# A nanobody against Gigasporaceae cofilin

## The starting design and how it sat

The starting design was a nanobody (VHH) of 120 residues, modelled against cofilin from Gigasporaceae. The structures and binding effects described here all came from prediction, and none was measured. Residues are numbered sequentially along each chain, not by an antibody scheme.

Target sequence: MYKYILYKFSDDKTHFIIDKAVETTASDENDGTNYKKSYEKFYAEITIKKVPYFAVYDFDYEKLGEGHRKKIIFISWIPANADILNKFLSAASKQILVTKLDVSFQIQGIEAKDIVFETVLDKVRKLK

Starting nanobody: QVQLVETGGGLVQAGGSLRLSCAASGNISSISWMGWFRQAPGKQRELVAAISTDGRILYADSVKGRFTISRDNTKGSVYLQMNSLKPEDTAVYYCAAVRGLRGMSFKLYWGRGTQVTVSS

The predicted pose of the binder on its target:
Amino acid sequence: MYKYILYKFSDDKTHFIIDKAVETTASDENDGTNYKKSYEKFYAEITIKKVPYFAVYDFDYEKLGEGHRKKIIFISWIPANADILNKFLSAASKQILVTKLDVSFQIQGIEAKDIVFETVLDKVRKLK
Amino acid sequence: QVQLVETGGGLVQAGGSLRLSCAASGNISSISWMGWFRQAPGKQRELVAAISTDGRILYADSVKGRFTISRDNTKGSVYLQMNSLKPEDTAVYYCAAVRGLRGMSFKLYWGRGTQVTVSS
């Protein structure tokens, strides 16, 4: 069981490859205070990347009045300082990956603030 | 395979206009994005404008308000209307397309380029 998987472009920019896959730990799921801590480890890792990265993240949250929920989310990290070819390829190809992975909920990060835990939580809580 | 052919380049005075066309042929049904890049002598190739099949558009900041990209879905063509041209717009302009392939694969195609020269 994976908590998240990171994808990036192959070096020749012809396909997506798995950069890493991180297994779920007991602490990731057992306590609402740990949901943010677990996400922040992922957040810190992805937001330092200077080239596009893509992630599928198993997001744990509390839904007000309903308790613990899980949502598989797709996060694209397309940093503002990435080179222009990487930005174009990211825009042009990410749906290929999204479709292959069958993930309906997407969030894009250009700056770190776009994908902070609170922003993701707010968007996920608005789902029906 | 996809082939891209640019037309419409040329010499124009500053303040003038040109319209570039790019025709795609071959396996064009899985093209997700088309666009224009340019490369001036001694510089890196840069994005000018791009458009997706569902109408999403990207522009470089240096061309916003002056250039307009459009797409003819029936012909598989993309166009770049360039107005208020400046000498710094002088470059070879390349059409580009991204085609999705099986699995998580894709391919970026380039045209041969068309020269745009803007004289002061």

The nanobody lay across a helical stretch of the target, from Ile84 to Lys100. Its Trp33, Phe37, Ala50, Ala96, Val98 and Leu108 surrounded target Phe88, and its Leu47 rested on target Ile84. In CDR1, Ser32 and Trp33 hydrogen-bonded to the backbone of target Ala92 and Ala91, respectively. CDR3 reached a neighbouring loop and strand, where the binder's Met104 and Phe106 made backbone-to-backbone hydrogen bonds with target Phe16 and Thr14.

Each design was compared with the reference, meaning the best design up to that point.

## CDR3 at the target's loop and helix

The interface after Ser105Asn was predicted to be about as stable as before. The binder's serine had only grazed target Thr14, His15 and Ile96, whereas asparagine settled against His15. That closer contact brought no evident benefit, and the starting design remained the reference.

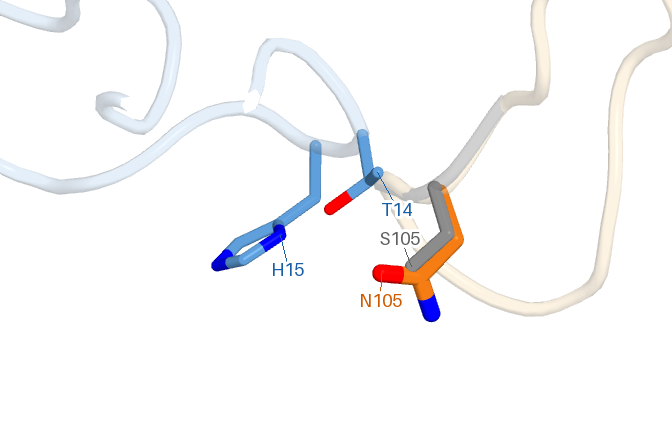
Ser105Asn beside target Thr14 and His15, with the old side chain in gray, the new one in orange and target residues in blue. Each close-up shows one of several predicted models, with close polar atoms joined by dashes; some don't hold up in repeat predictions, and the text doesn't count them.

Binding-wise, the Phe106Asp variant was severely impaired in the prediction. The binder's phenylalanine had nestled among target Phe9, Lys13, Thr14, His15, Phe16, Ser93 and Ile96. With aspartate, the model could not place the nanobody reliably. A small, charged group is probably a poor replacement for a ring in this partly aromatic pocket, and Phe106 was kept.

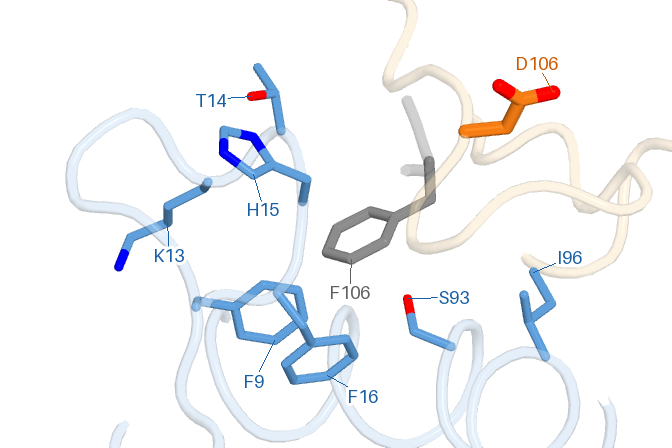
Phe106Asp with target Phe9, Lys13, Thr14, His15, Phe16, Ser93 and Ile96.

The binder with Gly100Leu was predicted to outbind the reference by a wide margin. Glycine, having no side chain, had scarcely reached target Ile96. Leucine lay against it, while binder Phe106 gave up its own contact with that residue. Covering a hydrophobic patch of helix with an aliphatic side chain plausibly explained the gain. This design became the reference.

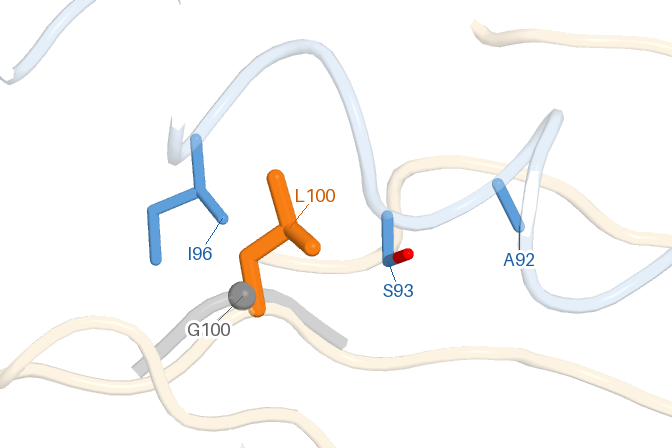
Gly100Leu with target Ala92, Ser93 and Ile96.

## CDR2 and CDR3 on either side of the helix

With Leu58Asp, computed affinity roughly held. This CDR2 leucine had brushed target Ala91, and aspartate made no lasting contact, although binder Ala96 and Leu108 picked up contact with target Phe88. Position 58 appeared peripheral enough to accept a charge. The substitution was not carried forward.

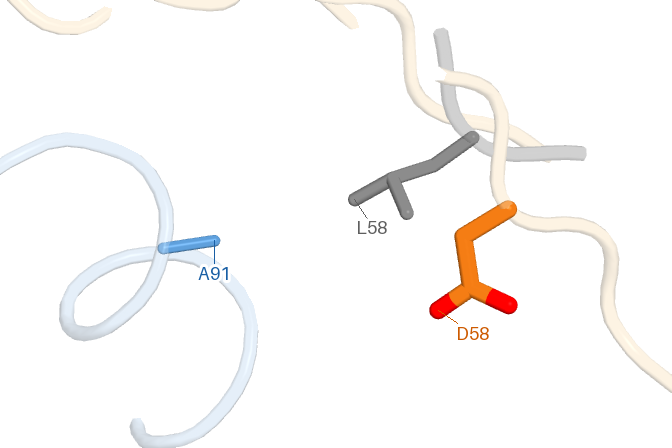
Leu58Asp near target Ala91.

According to the model, Leu100Asp + Phe106Pro likely diminished binding greatly. No dependable placement remained to compare with Leu100 on target Ile96 or Phe106 in its pocket. Aspartate put a charge where a hydrophobic contact had been, while proline removed both the aromatic ring and a backbone NH. Either could have been responsible, and neither was kept.

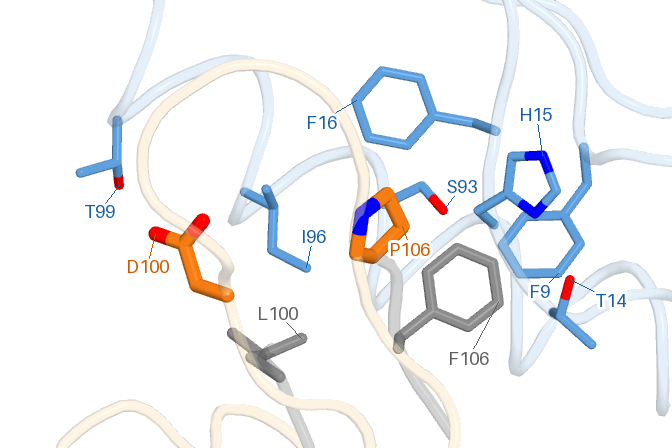
Leu100Asp + Phe106Pro with target Phe9, Thr14, His15, Phe16, Ser93, Ile96 and Thr99.

## CDR1 and CDR3 around target Phe88

The modelled interface after Trp33Arg was more stable. Like tryptophan, arginine lay over target Phe88, Ala91 and Ala92, but its hydrogen bond went to the backbone of Phe88 instead of Ala91. Binder Leu47 and Ala96 also gained contact with target Phe88, and binder Val98 with target Leu89. A long, flexible side chain may have let the surrounding residues sit closer than the bulky indole had. This design became the reference.

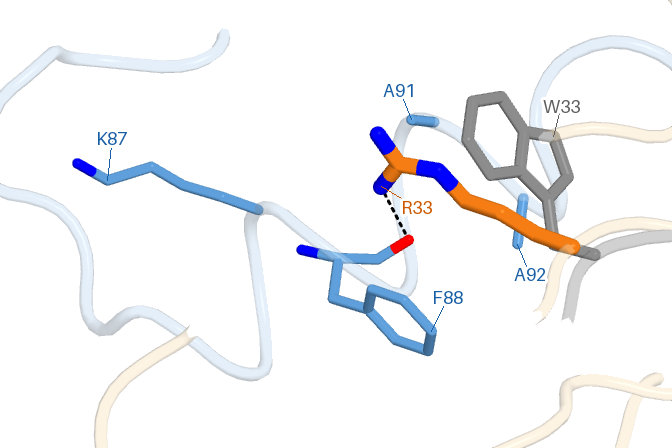
Trp33Arg with target Lys87, Phe88, Ala91 and Ala92.

The Ser105Phe + Leu108Pro variant showed impaired binding in the model. Binder Phe105 leaned on target Thr14 and His15, and Phe106 regained target Ile96. However, binder Leu108 had spanned target Leu85, Phe88 and Leu89, and proline reached only Leu89. Binder Leu47 also lost target Phe88. Thinner cover on the helix may have outweighed the new contacts, though the substitutions were not separated. The reference stood.

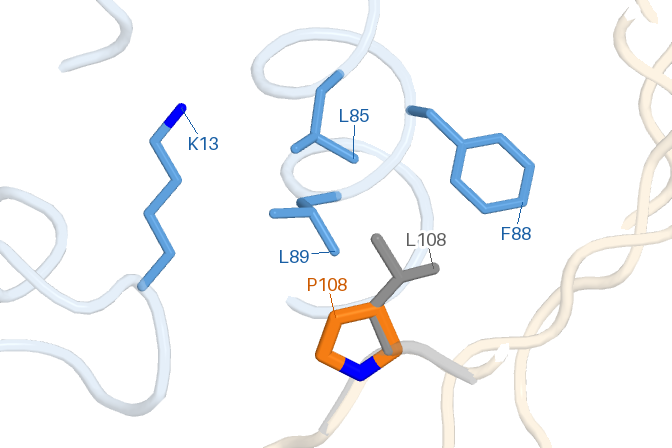
Leu108Pro with target Lys13, Leu85, Phe88 and Leu89.

The binder with Arg33Pro + Ser105Ile was predicted to fall far short of the reference. Binder Ile105 met target His15, while Pro33 retained target Phe88 and Ala92 but lost Ala91 and the hydrogen bond. Binder Ser32 lost its hydrogen bond too, and Leu47 and Val98 drew away from target Phe88 and Leu89, respectively. Proline may have distorted CDR1, although a cost from isoleucine could not be excluded. Both were dropped.

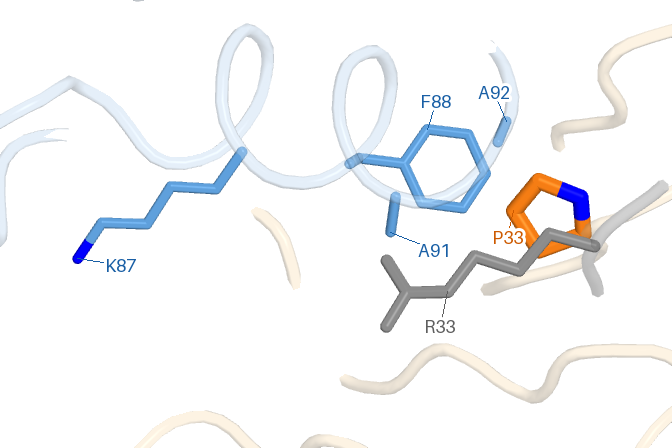
Arg33Pro with target Lys87, Phe88, Ala91 and Ala92.

As a result of Ser105Thr + Leu108Asn, predicted affinity decreased sharply, and the pair was set aside. Binder Thr105 rested against target His15. Asn108, like proline before it, kept target Leu89 but lost Leu85 and Phe88. A polar amide is ill suited to that hydrophobic face, making position 108 the likelier cause, though it was not changed alone.

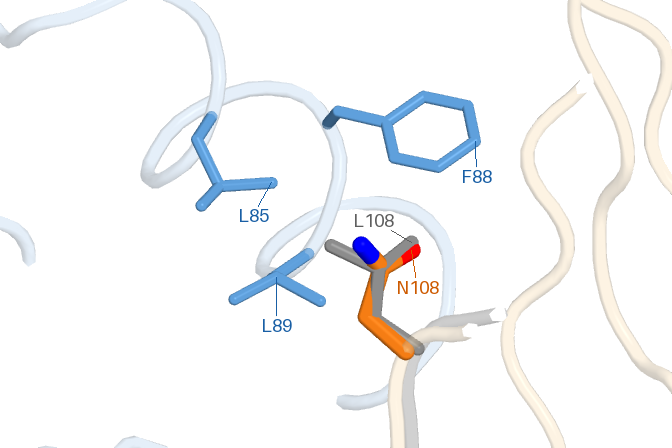
Leu108Asn with target Leu85, Phe88 and Leu89.

The model indicated that Ser32Leu + Arg33Ser likely weakened binding a great deal. Binder Leu32 reached target Ile96 but gave up serine's hydrogen bond to the Ala92 backbone. Ser33 touched only target Ala92, losing Phe88, Ala91 and arginine's hydrogen bond. Binder Leu47 and Val98 again lost their contacts with target Phe88 and Leu89. Together the substitutions seemed to loosen CDR1's hold on the helix, and neither was retained.

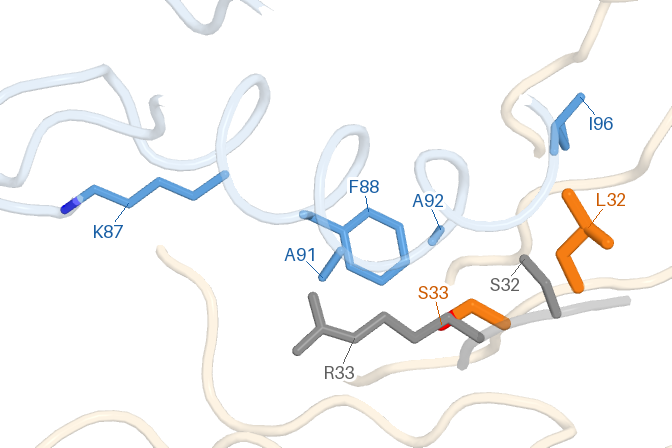
Ser32Leu + Arg33Ser with target Lys87, Phe88, Ala91, Ala92 and Ile96.

## CDR2 and the target's Phe16 patch

The interface after Leu58Tyr + Met104Leu was computed to be more stable. Binder Leu58 had made no persistent contact in the reference, and tyrosine just skimmed target Ile84. Leu104 kept methionine's backbone hydrogen bond with target Phe16 and its contacts with Phe16, Ile96, Leu97 and Lys100. Leucine is less flexible and may have fitted this mostly hydrophobic patch better, but the contacts themselves did not explain the gain. The design became the reference with both substitutions.

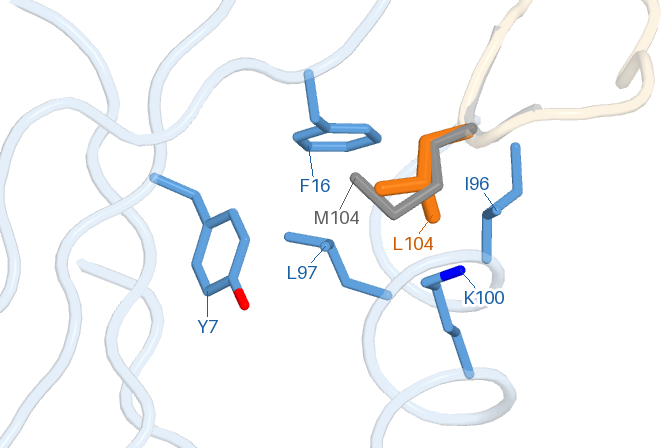
Met104Leu with target Tyr7, Phe16, Ile96, Leu97 and Lys100.

Predicted binding of the Tyr58Asp variant was essentially unchanged. The faint contact with target Ile84 disappeared, as did binder Arg33's hydrogen bond and Leu47's contact with target Phe88. Aspartate had now matched both leucine and tyrosine at position 58, which suggested that the preceding gain came mainly from Leu104. Tyr58 stayed in the reference.

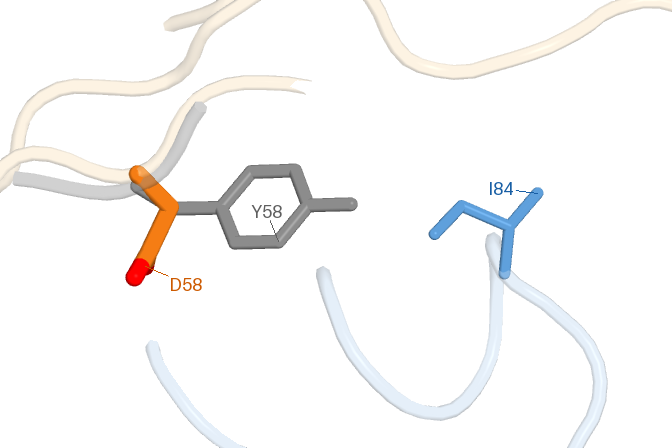
Tyr58Asp near target Ile84.

## The helix face at target Ala91 and Ala92

In the model, the binder with Arg33Val + Val98Leu badly underperformed the reference. Binder Val33 kept target Phe88 and Ala92 but lost Ala91 and the hydrogen bond. Binder Leu98 left target Phe88 and Leu89 to lie on Ala92 and Ser93, and Leu108 lost target Leu85. Too little reach at 33, too much bulk at 98, or both could have disturbed the fit. The pair was discarded.

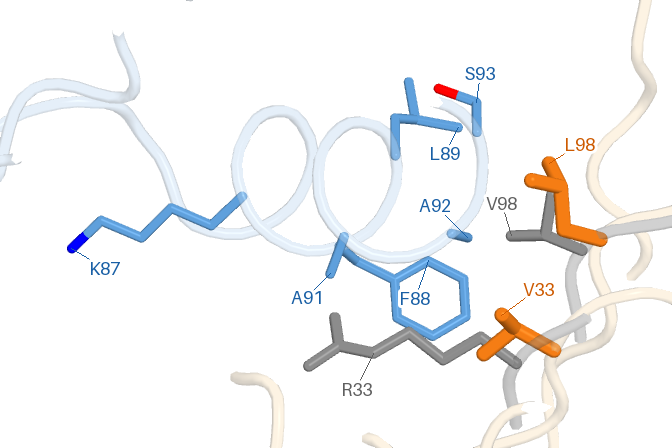
Arg33Val + Val98Leu with target Lys87, Phe88, Leu89, Ala91, Ala92 and Ser93.

Following Arg33Leu, expected affinity stayed about level. Leucine covered target Phe88, Ala91 and Ala92 as arginine had, without a hydrogen bond. This implied that neither that bond nor the positive charge was essential, and that nonpolar contact could suffice. The reference kept Arg33.

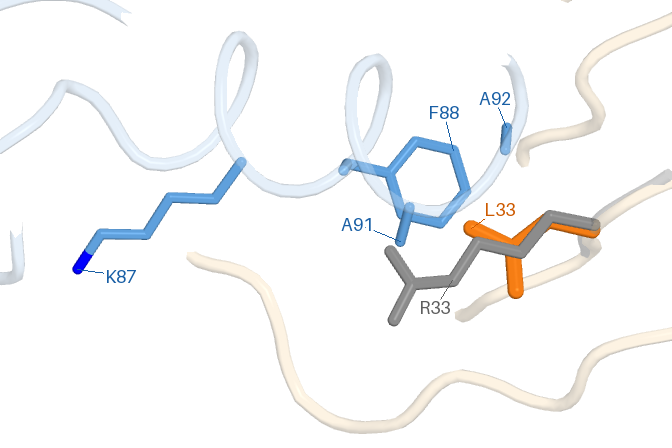
Arg33Leu with target Lys87, Phe88, Ala91 and Ala92.

From the model's results, Arg33Tyr likely had little effect on binding, and the reference was unchanged. Tyrosine also dropped the hydrogen bond while covering target Phe88, Ala91 and Ala92. Reach seemed to matter here, since proline, serine and valine had all missed Ala91, albeit in paired substitutions. Reach was not the whole explanation, because tryptophan had covered the same residues and fared less well than arginine.

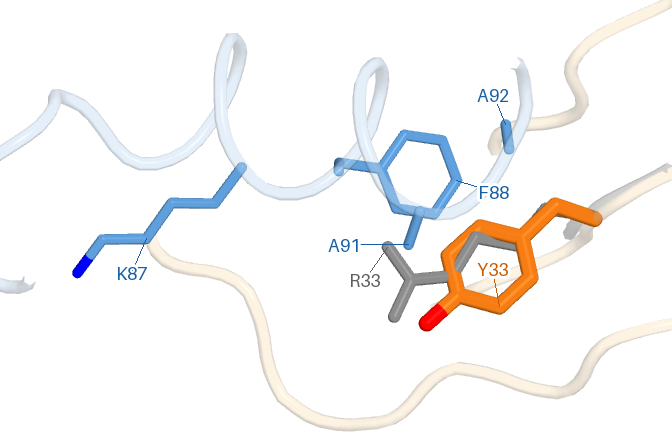
Arg33Tyr with target Lys87, Phe88, Ala91 and Ala92.

## The target's Phe9 pocket and Lys94

The interface after Ser105Ile + Phe106Tyr was predicted to be far less stable, and neither substitution was adopted. The model found no convincing arrangement to replace binder Ser105's light contacts and Phe106's seat in the pocket. Tyrosine adds only a hydroxyl, which might have lacked room or a bonding partner near target Phe9 and Phe16. However, Ile105 had also appeared in an earlier design that scored poorly, so the cause remained uncertain.

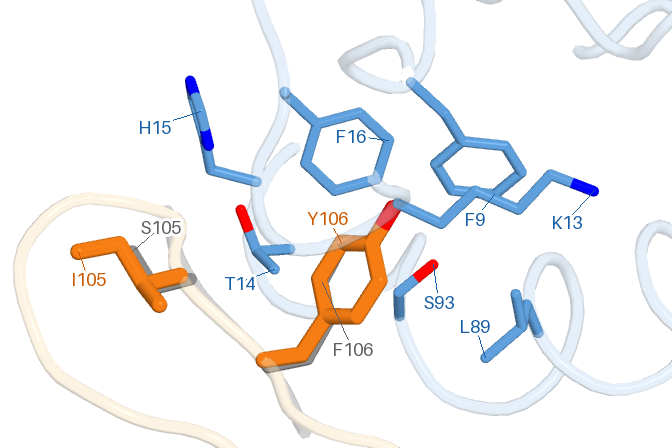
Ser105Ile + Phe106Tyr with target Phe9, Lys13, Thr14, His15, Phe16, Leu89 and Ser93.

In terms of computed binding, the Arg56Pro variant was about unchanged. This CDR2 arginine had sat close to the similarly charged target Lys94, and proline made no sustained contact. Removing the pairing gave no clear benefit, perhaps because water screened the repulsion. Arg56 was retained.

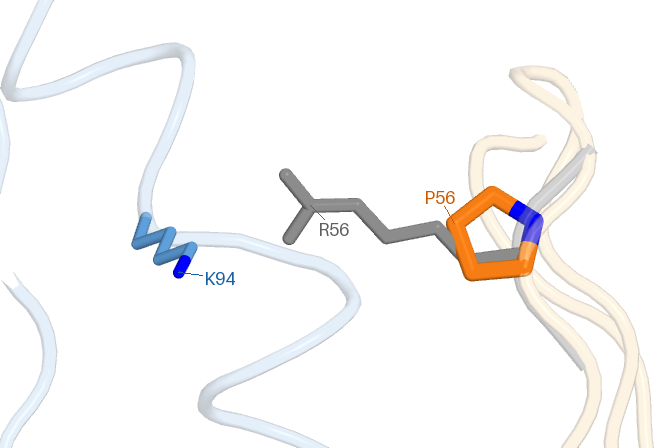
Arg56Pro near target Lys94.

## The best design and what the target wants

The best design carried Trp33Arg + Leu58Tyr + Gly100Leu + Met104Leu. It was predicted to bind far better than the starting nanobody, and its interface was modelled with confidence.

Final nanobody: QVQLVETGGGLVQAGGSLRLSCAASGNISSISRMGWFRQAPGKQRELVAAISTDGRIYYADSVKGRFTISRDNTKGSVYLQMNSLKPEDTAVYYCAAVRLLRGLSFKLYWGRGTQVTVSS

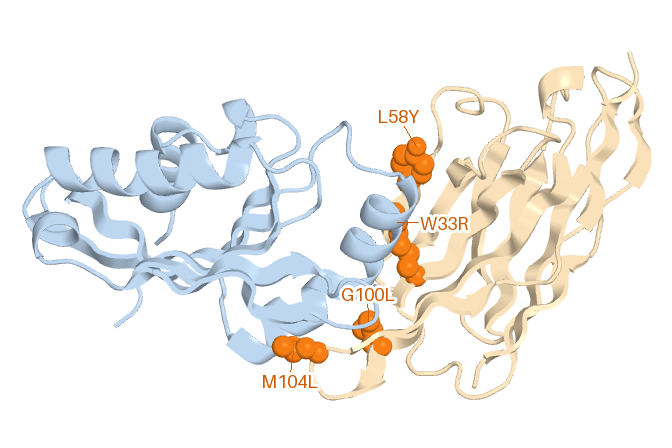
The final complex, with the target in pale blue, the binder in pale orange and side chains that differ from the start as orange spheres.

The predictions favored hydrophobic cover over the target's helix. Binder Leu100 on target Ser93 and Ile96 gave the clearest gain. Binder Phe37, Leu47, Ala50, Ala96, Val98 and Leu108 enclosed target Phe88. At binder position 33, arginine, leucine and tyrosine served about equally, each spanning target Phe88, Ala91 and Ala92, with Ser32 alongside hydrogen-bonding to the backbone.

At the target's loop and strand, the predictions favored phenylalanine at binder position 106 and probably leucine at 104, with their backbones bonded to target Thr14 and Phe16. Binder positions 56 and 58 tolerated the changes tried, and 105 accepted asparagine.

The clearest thing to avoid was replacing binder Phe106, as every design that did so lost a reliable predicted placement. Paired substitutions also argued, less directly, against short side chains at 33, proline or asparagine at 108, aspartate at 100, and leucine at 32 or 98.